Substitutions in a minibinder against a DUF2947 family protein

The binder covers a surface of the Lysobacter capsici DUF2947 family protein made largely of loops, where aromatic and other nonpolar side chains lie among several acidic ones. The binder has 64 residues and two helices.

Target sequence: MIPIYDSPLKKYLDDFSSAELASVFLLEGDEAVAVWREYIGDGKSFNHLSNESWVVGGSWVTIGDWMDGYPRPLNSQRVAELVSTKSEWSDNEELFLIQNSKNIIKFTMKDFNKFWNDFLSIFGDGPVLISRDRKSGVAFQFLPLGYVQCLKAPFL

Starting binder: MSREDRKKKRKKKILIFMERFLEKFYEDYEYLKENPSERSPKLLEKIKKKIESFEQNYKELKKE

The two are predicted to dock like this:
Amino acid sequence: MIPIYDSPLKKYLDDFSSAELASVFLLEGDEAVAVWREYIGDGKSFNHLSNESWVVGGSWVTIGDWMDGYPRPLNSQRVAELVSTKSEWSDNEELFLIQNSKNIIKFTMKDFNKFWNDFLSIFGDGPVLISRDRKSGVAFQFLPLGYVQCLKAPFL
Amino acid sequence: MSREDRKKKRKKKILIFMERFLEKFYEDYEYLKENPSERSPKLLEKIKKKIESFEQNYKELKKE
């Protein structure tokens, strides 16, 4: 993995300094594929997954809308607060945001609190948010129409 | 970097994101319109309203 500020994604984060993004990383090559295989499944993207996969077969519950009022953040809806409340993740929790087997970033819950809108704009095609700790027991998906969806116990 | 430089960079990237989302929304709208068995009528109307809102917000941001 490399610091995101040293990656091709820097062009979407030029309004931030490298210090602000110091704990945000892009996963590269085989490392990204390994995370995809460990947490998500076979194939290269979500549309390759079977109905037996936890992502496709999961009983997702809609908990919010991350795109209401886009591009300006909504005063009444704070995506990071929804995620924090449903997950109970601490600021130090290491998270993956996964769009496909080659587009994965790693960051902390503290980073998500600050950068969620930018991250979801960059990965705007239904990314899944999970903890590196599989015992955390929750997952989220952020659909292009703005549905924020939550799934409990994805790894049981 | 200056506050004005940061605003200019932020505006440029947001316009790019909005163009990508609008393209995706138009594609999804046309697909669902041509495949009515795959969605509720309320979903199609929701996408249409989302497109209208994004287009208005895009035009306003572009003028600034």

All structures and changes in binding here are computed predictions, not laboratory measurements. Each candidate is compared with its parent, the best design so far. Substitutions are always in the binder, and the residues they contact are the target's.

1. In the binder's first helix, Ile14 touches target Pro71, Met18 touches Tyr70 and Pro71, and Phe21 nestles among Trp66, Met67, Tyr70, Ser121 and Gly124. Would alanine in place of Ile14, leucine in place of Met18 and methionine in place of Phe21 make a stronger or weaker candidate? Prediction: Weaker, it seems. Ala14 keeps Pro71 and Leu18 keeps only Tyr70, while Met21 just grazes Met67 and Pro144. Losing the well-surrounded ring is a plausible cause.

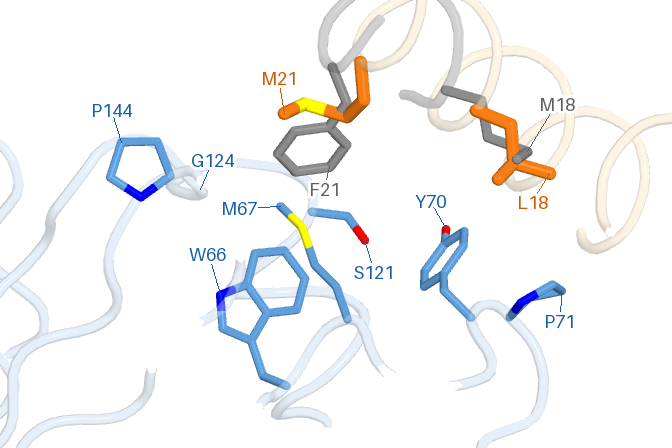
Methionine in place of Phe21 and leucine in place of Met18 near target Trp66, Met67, Tyr70 and Pro71, with old side chains gray, new ones orange and target residues blue. The close-ups each come from a single predicted structure, whose polar contacts are dashed; the text counts only contacts that most of the models share.

2. Binder Met1, in the opening loop, rests against target Asp15. Lys13, in the first helix, hydrogen-bonds to the Tyr12 backbone and forms salt bridges with Asp15 and Asp118. What follows from glutamine in place of Met1 and isoleucine in place of Lys13? Prediction: Probably weaker engagement. Gln1 has no lasting contact and Ile13 touches only Tyr12, likely leaving the two acids less well compensated.

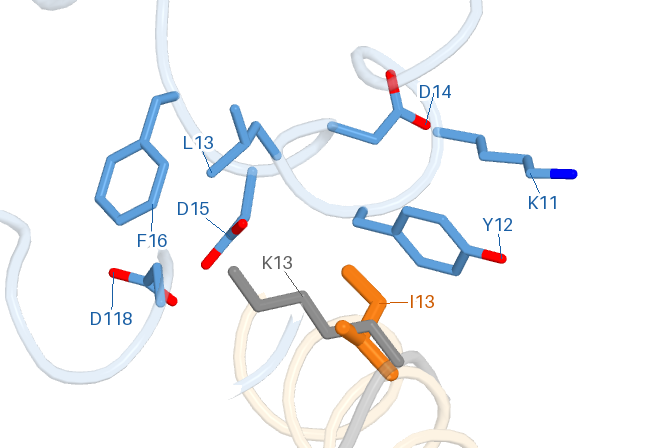
Isoleucine in place of Lys13, near target Tyr12, Asp15 and Asp118.

3. Along the first helix, Arg6 contacts target Asp15 and Phe16 and pairs with Glu20, Lys9 touches Asp14 and Asp15, and Arg10 pairs with Asp15 and Asp118. Do glutamate in place of Arg6, tyrosine in place of Lys9 and lysine in place of Arg10 give the target a stronger partner? Prediction: No, a much weaker one. Tyr9 hydrogen-bonds to target Asp14, but Glu6 disengages and Lys10 merely touches Asp15. This acidic patch probably disfavors the loss of positive charge.

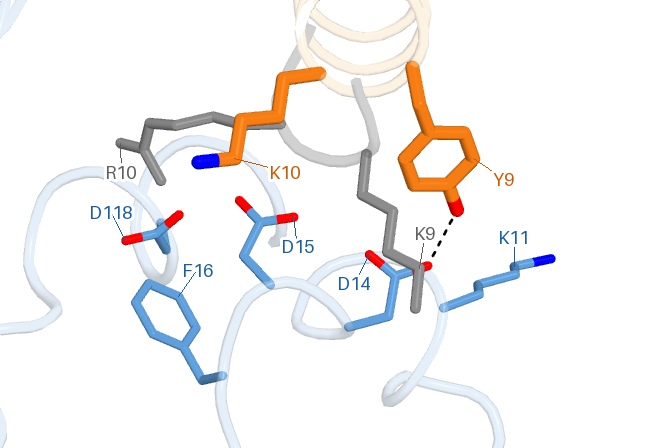
Lysine in place of Arg10 and tyrosine in place of Lys9, near target Asp14, Asp15 and Asp118.

4. Binder Lys24 pairs with target Asp125 and touches Pro144. In the second helix, Lys46 lies against Tyr147, and Lys50 bonds to Asp65 and the Leu145 backbone. Are isoleucine in place of both Lys24 and Lys50 and valine in place of Lys46 a gain or a loss? Prediction: Seemingly a large loss. The binder sits differently, with Ile24 against target Gln99 and neither Val46 nor Ile50 engaged. The lost salt bridges may help set its orientation.

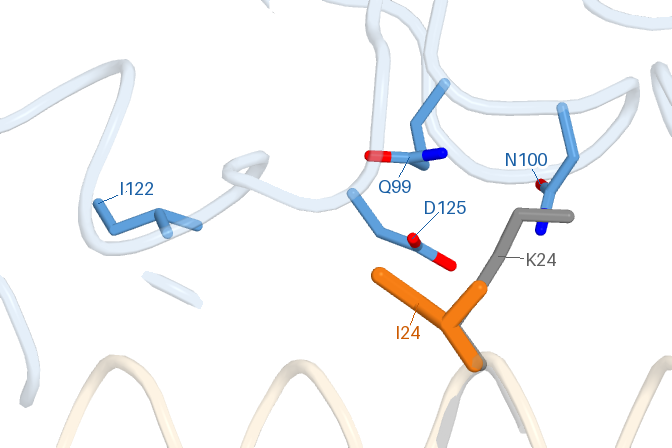
Isoleucine in place of Lys24, near target Gln99 and Asp125, with the old binder laid onto the new pose.

5. Binder Met1 and Arg6 both touch target Asp15, and Arg6 also reaches Phe16 and Glu20. Would glutamate in place of Met1 and glutamine in place of Arg6 make a stronger or weaker candidate? Prediction: Weaker, it seems. Glu1 finds no partner, Gln6 only brushes Asp15, and binder Lys9 loses its contacts. A more negative tip probably suits these acids poorly.

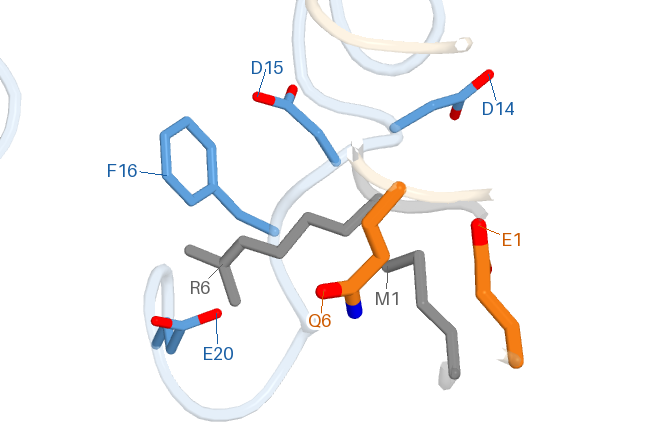
Glutamine in place of Arg6 and glutamate in place of Met1, near target Asp15, Phe16 and Glu20.

6. Binder Phe21 occupies the site around target Trp66, Lys46 touches Tyr147, and Lys50 holds Asp65 and Leu145. What follows from valine in place of both Phe21 and Lys50, with glutamate in place of Lys46? Prediction: Probably much weaker engagement. Glu46 hydrogen-bonds to Tyr147, but both valines scarcely reach the target. They appear too short to replace a ring and a salt bridge.

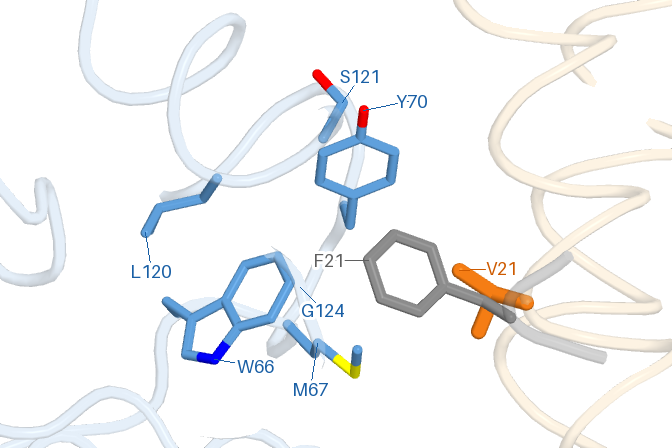
Valine in place of Phe21, near target Trp66, Met67 and Tyr70.

7. The binder's terminal Glu64 pairs with target Arg72, while Phe21 lies among Trp66 and its neighbors. Do methionine in place of Phe21 and tyrosine in place of Glu64 give a stronger partner? Prediction: No, a far weaker one. Met21 retains only Trp66, and Tyr64 makes no stable contact. Reduced packing and the missing charge pair may both contribute.

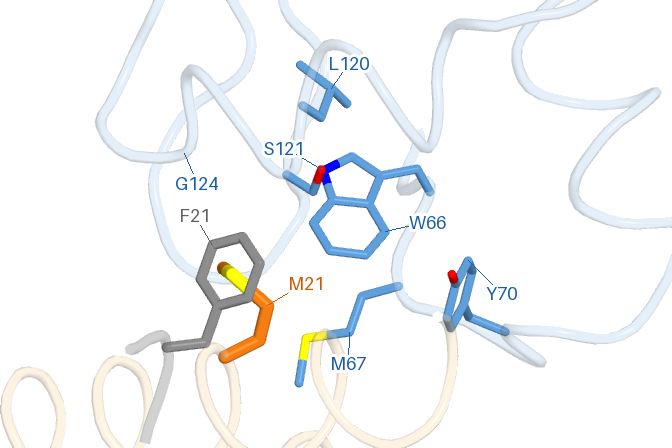
Methionine in place of Phe21, near target Trp66, Tyr70 and Ser121.

8. In the first helix, Phe17 lies against target Tyr12, Ser121 and Ile122, and Lys24 pairs with Asp125. Is leucine in place of both Phe17 and Lys24 a gain or a loss? Prediction: Seemingly a heavy loss. Leu17 misses Ile122, and Leu24 sets a nonpolar group against Asp125. Either the smaller side chain or the mismatch with the acid could be responsible.

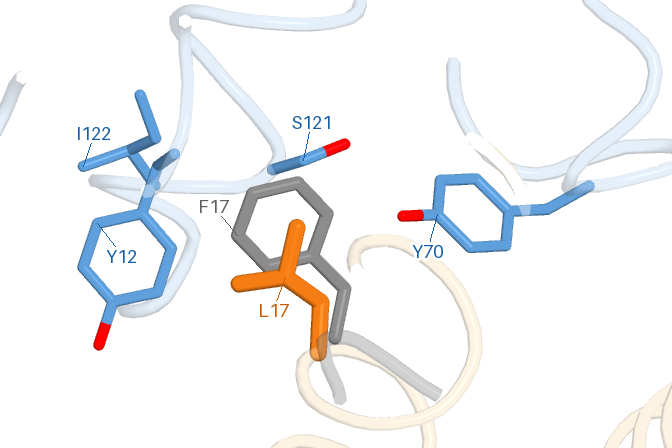
Leucine in place of Phe17, near target Tyr12, Ser121 and Ile122.

9. Binder Phe21 sits against target Trp66, Met67 and Tyr70, and Lys50 pairs with Asp65. Would tyrosine in place of Phe21 and glutamate in place of Lys50 make a stronger or weaker candidate? Prediction: Much weaker, it seems. No reliable arrangement of the complex emerges, so contacts cannot explain the result. Repulsion from Asp65 and a poorly accommodated hydroxyl are both possible.

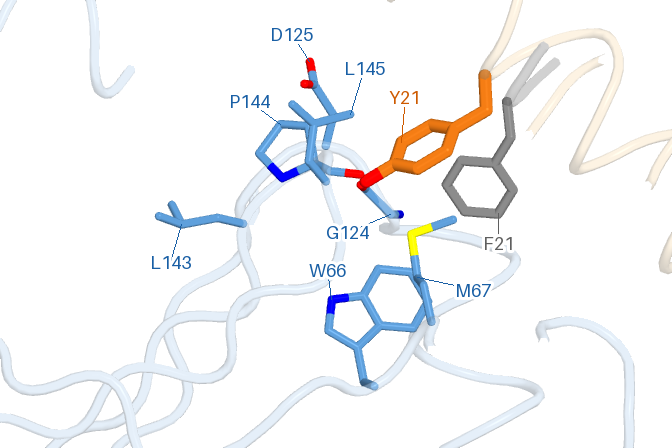
Tyrosine in place of Phe21, with target Trp66, Met67 and Gly124.

10. Phe54, in the second helix, touches target Met67 and Tyr70, and Glu64 pairs with Arg72. What follows from tyrosine in place of Phe54 and lysine in place of Glu64? Prediction: Probably weaker engagement. Tyr54 keeps both contacts, whereas Lys64 lets go of Arg72, making the charge reversal the likelier cause.

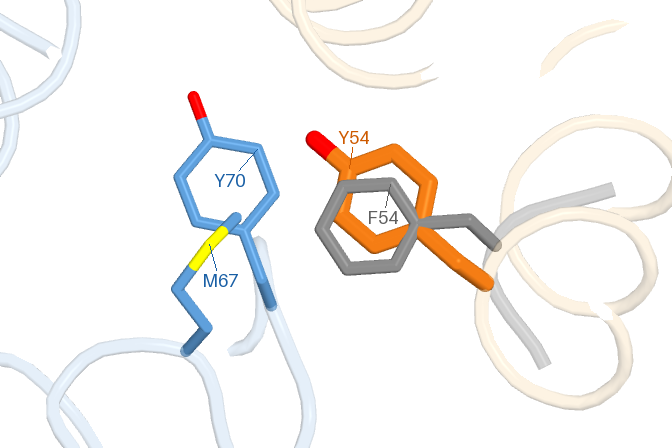
Tyrosine in place of Phe54, near target Met67 and Tyr70.

11. Binder Lys13 pairs with target Asp15 and Asp118, Lys24 with Asp125, and Lys50 with Asp65. Do phenylalanine in place of Lys13, proline in place of Lys24 and serine in place of Lys50 give a stronger partner? Prediction: No, a far weaker one. The binder cannot be placed with confidence. Three positive charges are gone, and proline may also distort the first helix.

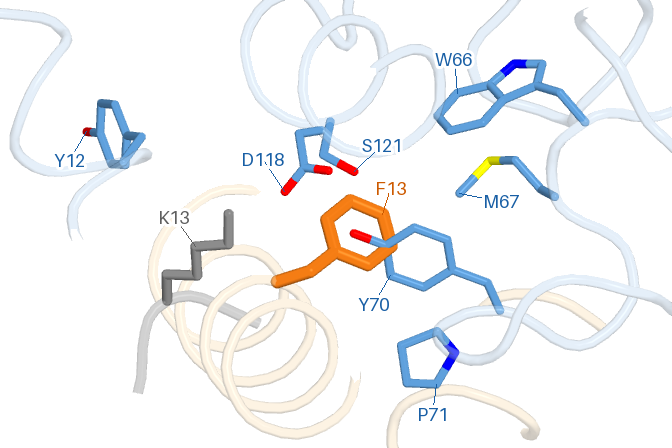
Phenylalanine in place of Lys13, with target Tyr12 and Asp118, the candidate laid onto the parent's pose.

12. Binder Lys13 bonds to target Tyr12, Asp15 and Asp118, Ile16 has no regular partner, and Phe21 fills the Trp66 site. Are arginine in place of Lys13, leucine in place of Ile16 and tyrosine in place of Phe21 a gain or a loss? Prediction: Seemingly a large loss. Arg13 preserves those bonds and Leu16 stays unengaged, but Tyr21 touches only Trp66. Its added hydroxyl probably fits the site poorly.

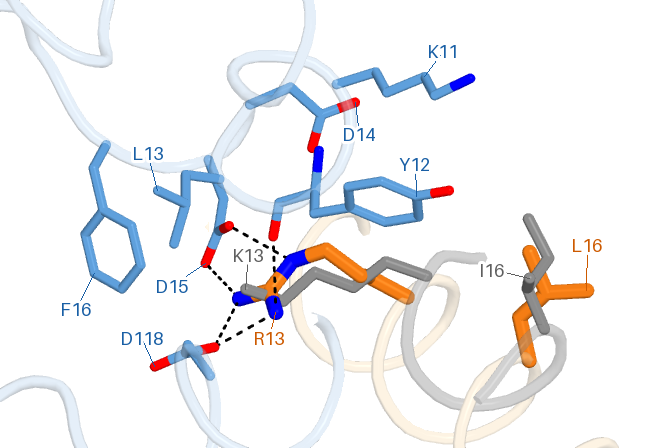
Arginine in place of Lys13 and leucine in place of Ile16, with target Tyr12, Asp15 and Asp118.

13. Binder Arg6 contacts target Asp15, Phe16 and Glu20, and Met18 rests on Tyr70 and Pro71. Would phenylalanine in place of Arg6 and leucine in place of Met18 make a stronger or weaker candidate? Prediction: Neither; it seems equivalent, and the parent stays. Phe6 touches only Asp15, while Leu18 keeps both neighbors. The substitutions may be harmless individually or may offset each other.

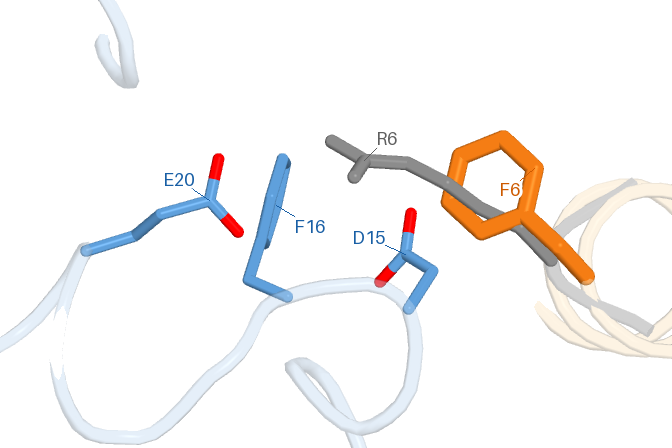
Phenylalanine in place of Arg6, near target Asp15, Phe16 and Glu20.

14. Binder Met18 touches target Tyr70 and Pro71, while Glu52, in the second helix, has no lasting contact. What follows from leucine in place of Met18 and aspartate in place of Glu52? Prediction: Probably stronger engagement, and this candidate becomes the parent. Leu18 keeps the same neighbors and Asp52 remains unengaged. Binder Lys24 loses its salt bridge and Lys50 its backbone hydrogen bond, so the contacts do not explain the gain.

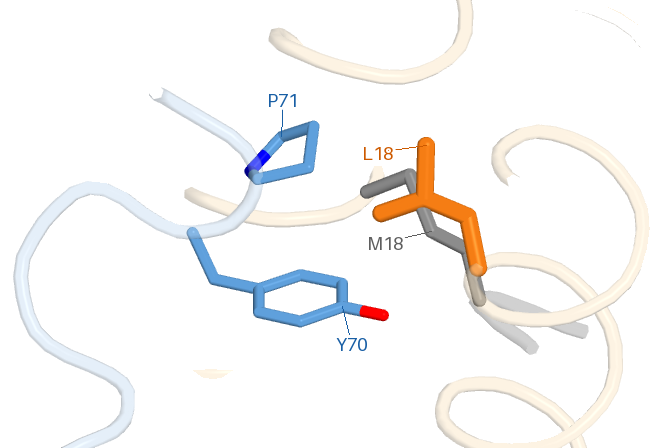
Leucine in place of Met18, near target Tyr70 and Pro71.

15. Binder Met1 touches target Asp15, Lys9 touches Asp14 and Asp15, and Phe17 meets Tyr12, Ser121 and Ile122. Do tyrosine in place of both Met1 and Phe17 and isoleucine in place of Lys9 give a stronger partner? Prediction: No, a much weaker one. Tyr1 skims target Asp14, Ile9 and Tyr17 keep the old contacts, and Tyr17 adds a hydrogen bond to the Tyr12 backbone. The contacts leave this unexplained, though burying a hydroxyl or removing a positive charge could be costly.

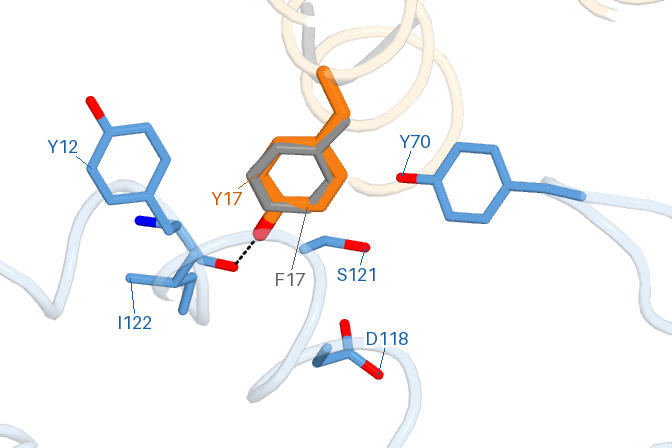
Tyrosine in place of Phe17, near target Tyr12, Ser121 and Ile122.

16. Binder Ile14 touches target Pro71, Lys46 touches Tyr147, and Leu61, late in the second helix, is unengaged. Are aspartate in place of Ile14, arginine in place of Lys46 and isoleucine in place of Leu61 a gain or a loss? Prediction: Seemingly a gain, and all three pass into the new parent. Binder Asp14 keeps Pro71 and pairs with target Arg72. Arg46 retains Tyr147 and bonds to Asp65 and the Leu145 backbone, while Ile61 settles against Pro71 and Arg72. Better charge matching and added packing may each help.

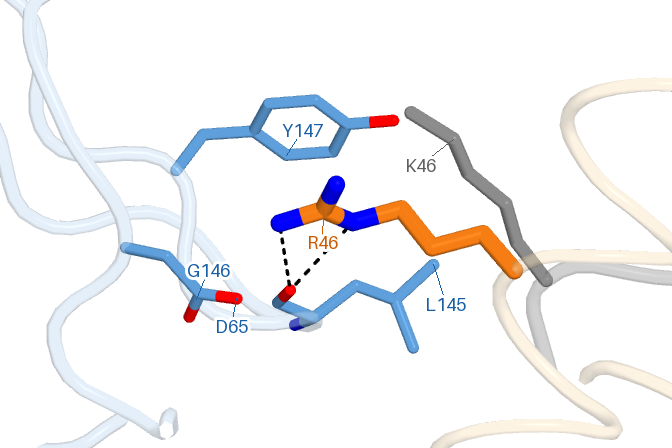
Arginine in place of Lys46, near target Asp65, Leu145 and Tyr147.

17. Arg39, in the binder's connecting loop, has no stable partner, while Lys50 pairs with target Asp65 and touches Leu145. Would glutamate in place of Arg39 and arginine in place of Lys50 make a stronger or weaker candidate? Prediction: Neither; it seems equivalent, and the parent stays. Glu39 remains unengaged. Arg50 keeps both partners and adds Met67 and a hydrogen bond to the Leu145 backbone, but binder Arg46 loses its bridge to Asp65. The arginines may compete for one acid.

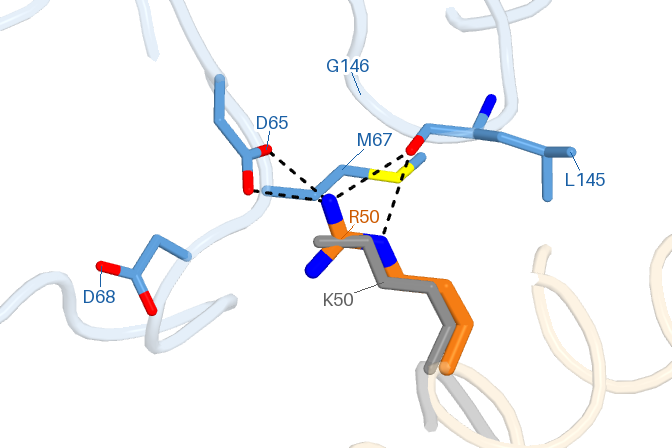
Arginine in place of Lys50, near target Asp65, Met67 and Leu145.

18. Binder Lys13 still bonds to target Tyr12, Asp15 and Asp118, and Phe21 still fills the Trp66 site. What follows from leucine in place of Lys13 and methionine in place of Phe21? Prediction: Probably much weaker engagement. Leu13 only leans on Tyr12, and Met21 hardly reaches Met67. Binder Phe17 trades Tyr12 and Ile122 for Trp66 and Tyr70, apparently without making up for the lost ring and salt bridges.

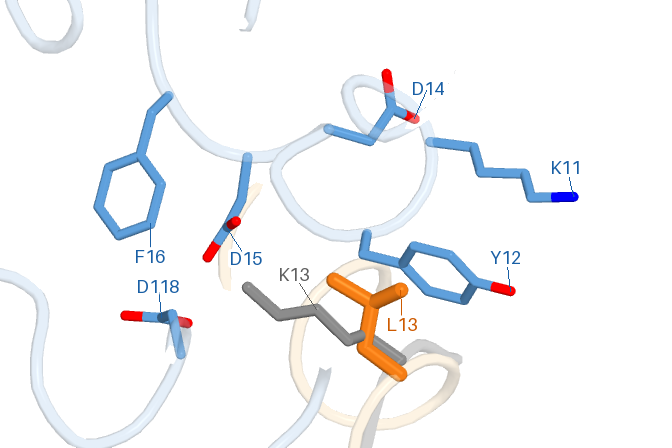
Leucine in place of Lys13, near target Tyr12, Asp15 and Asp118.

The best design is candidate 16, which has a confidently modelled interface and is predicted to bind better than the start. It carries aspartate in place of Ile14, leucine in place of Met18, arginine in place of Lys46, aspartate in place of Glu52 and isoleucine in place of Leu61.

Final binder: MSREDRKKKRKKKDLIFLERFLEKFYEDYEYLKENPSERSPKLLERIKKKIDSFEQNYKEIKKE

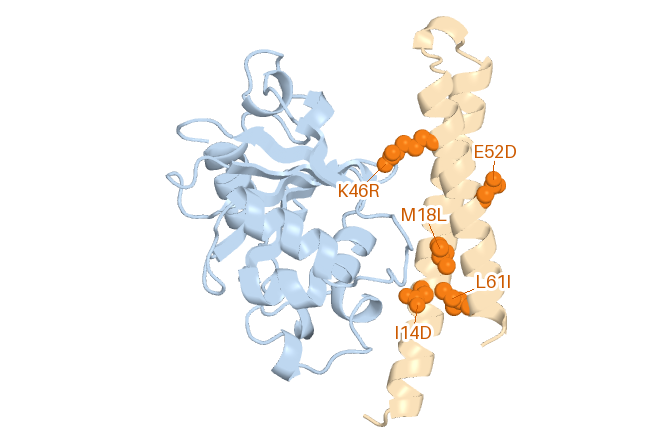
The whole final complex, with the target pale blue, the binder pale orange and side chains that differ from the start as orange spheres.

Because every candidate combines substitutions, preferences at single positions are inferences. The predictions favor a nonpolar center, with binder Phe21 against target Trp66, Met67 and Tyr70, and binder Phe17 against Tyr12, Ser121 and Ile122. Binder Leu18, Phe54 and Ile61 extend this packing, as do the untested Phe25 and Ile47.

Around that center, they favor complementary charges. Positive side chains at binder positions 6, 9, 10 and especially 13 suit the acidic patch around target Asp15 and Asp118, although one candidate tolerates phenylalanine at 6. Binder Arg46 and Lys50 suit target Asp65, and binder Asp14 and Glu64 suit target Arg72. The predictions disfavor smaller side chains or tyrosine at binder positions 17 and 21, loss of positive charge at 13 or 50, nonpolar replacements for Lys24, acids at 1 or 6, and removal of the acid at 64.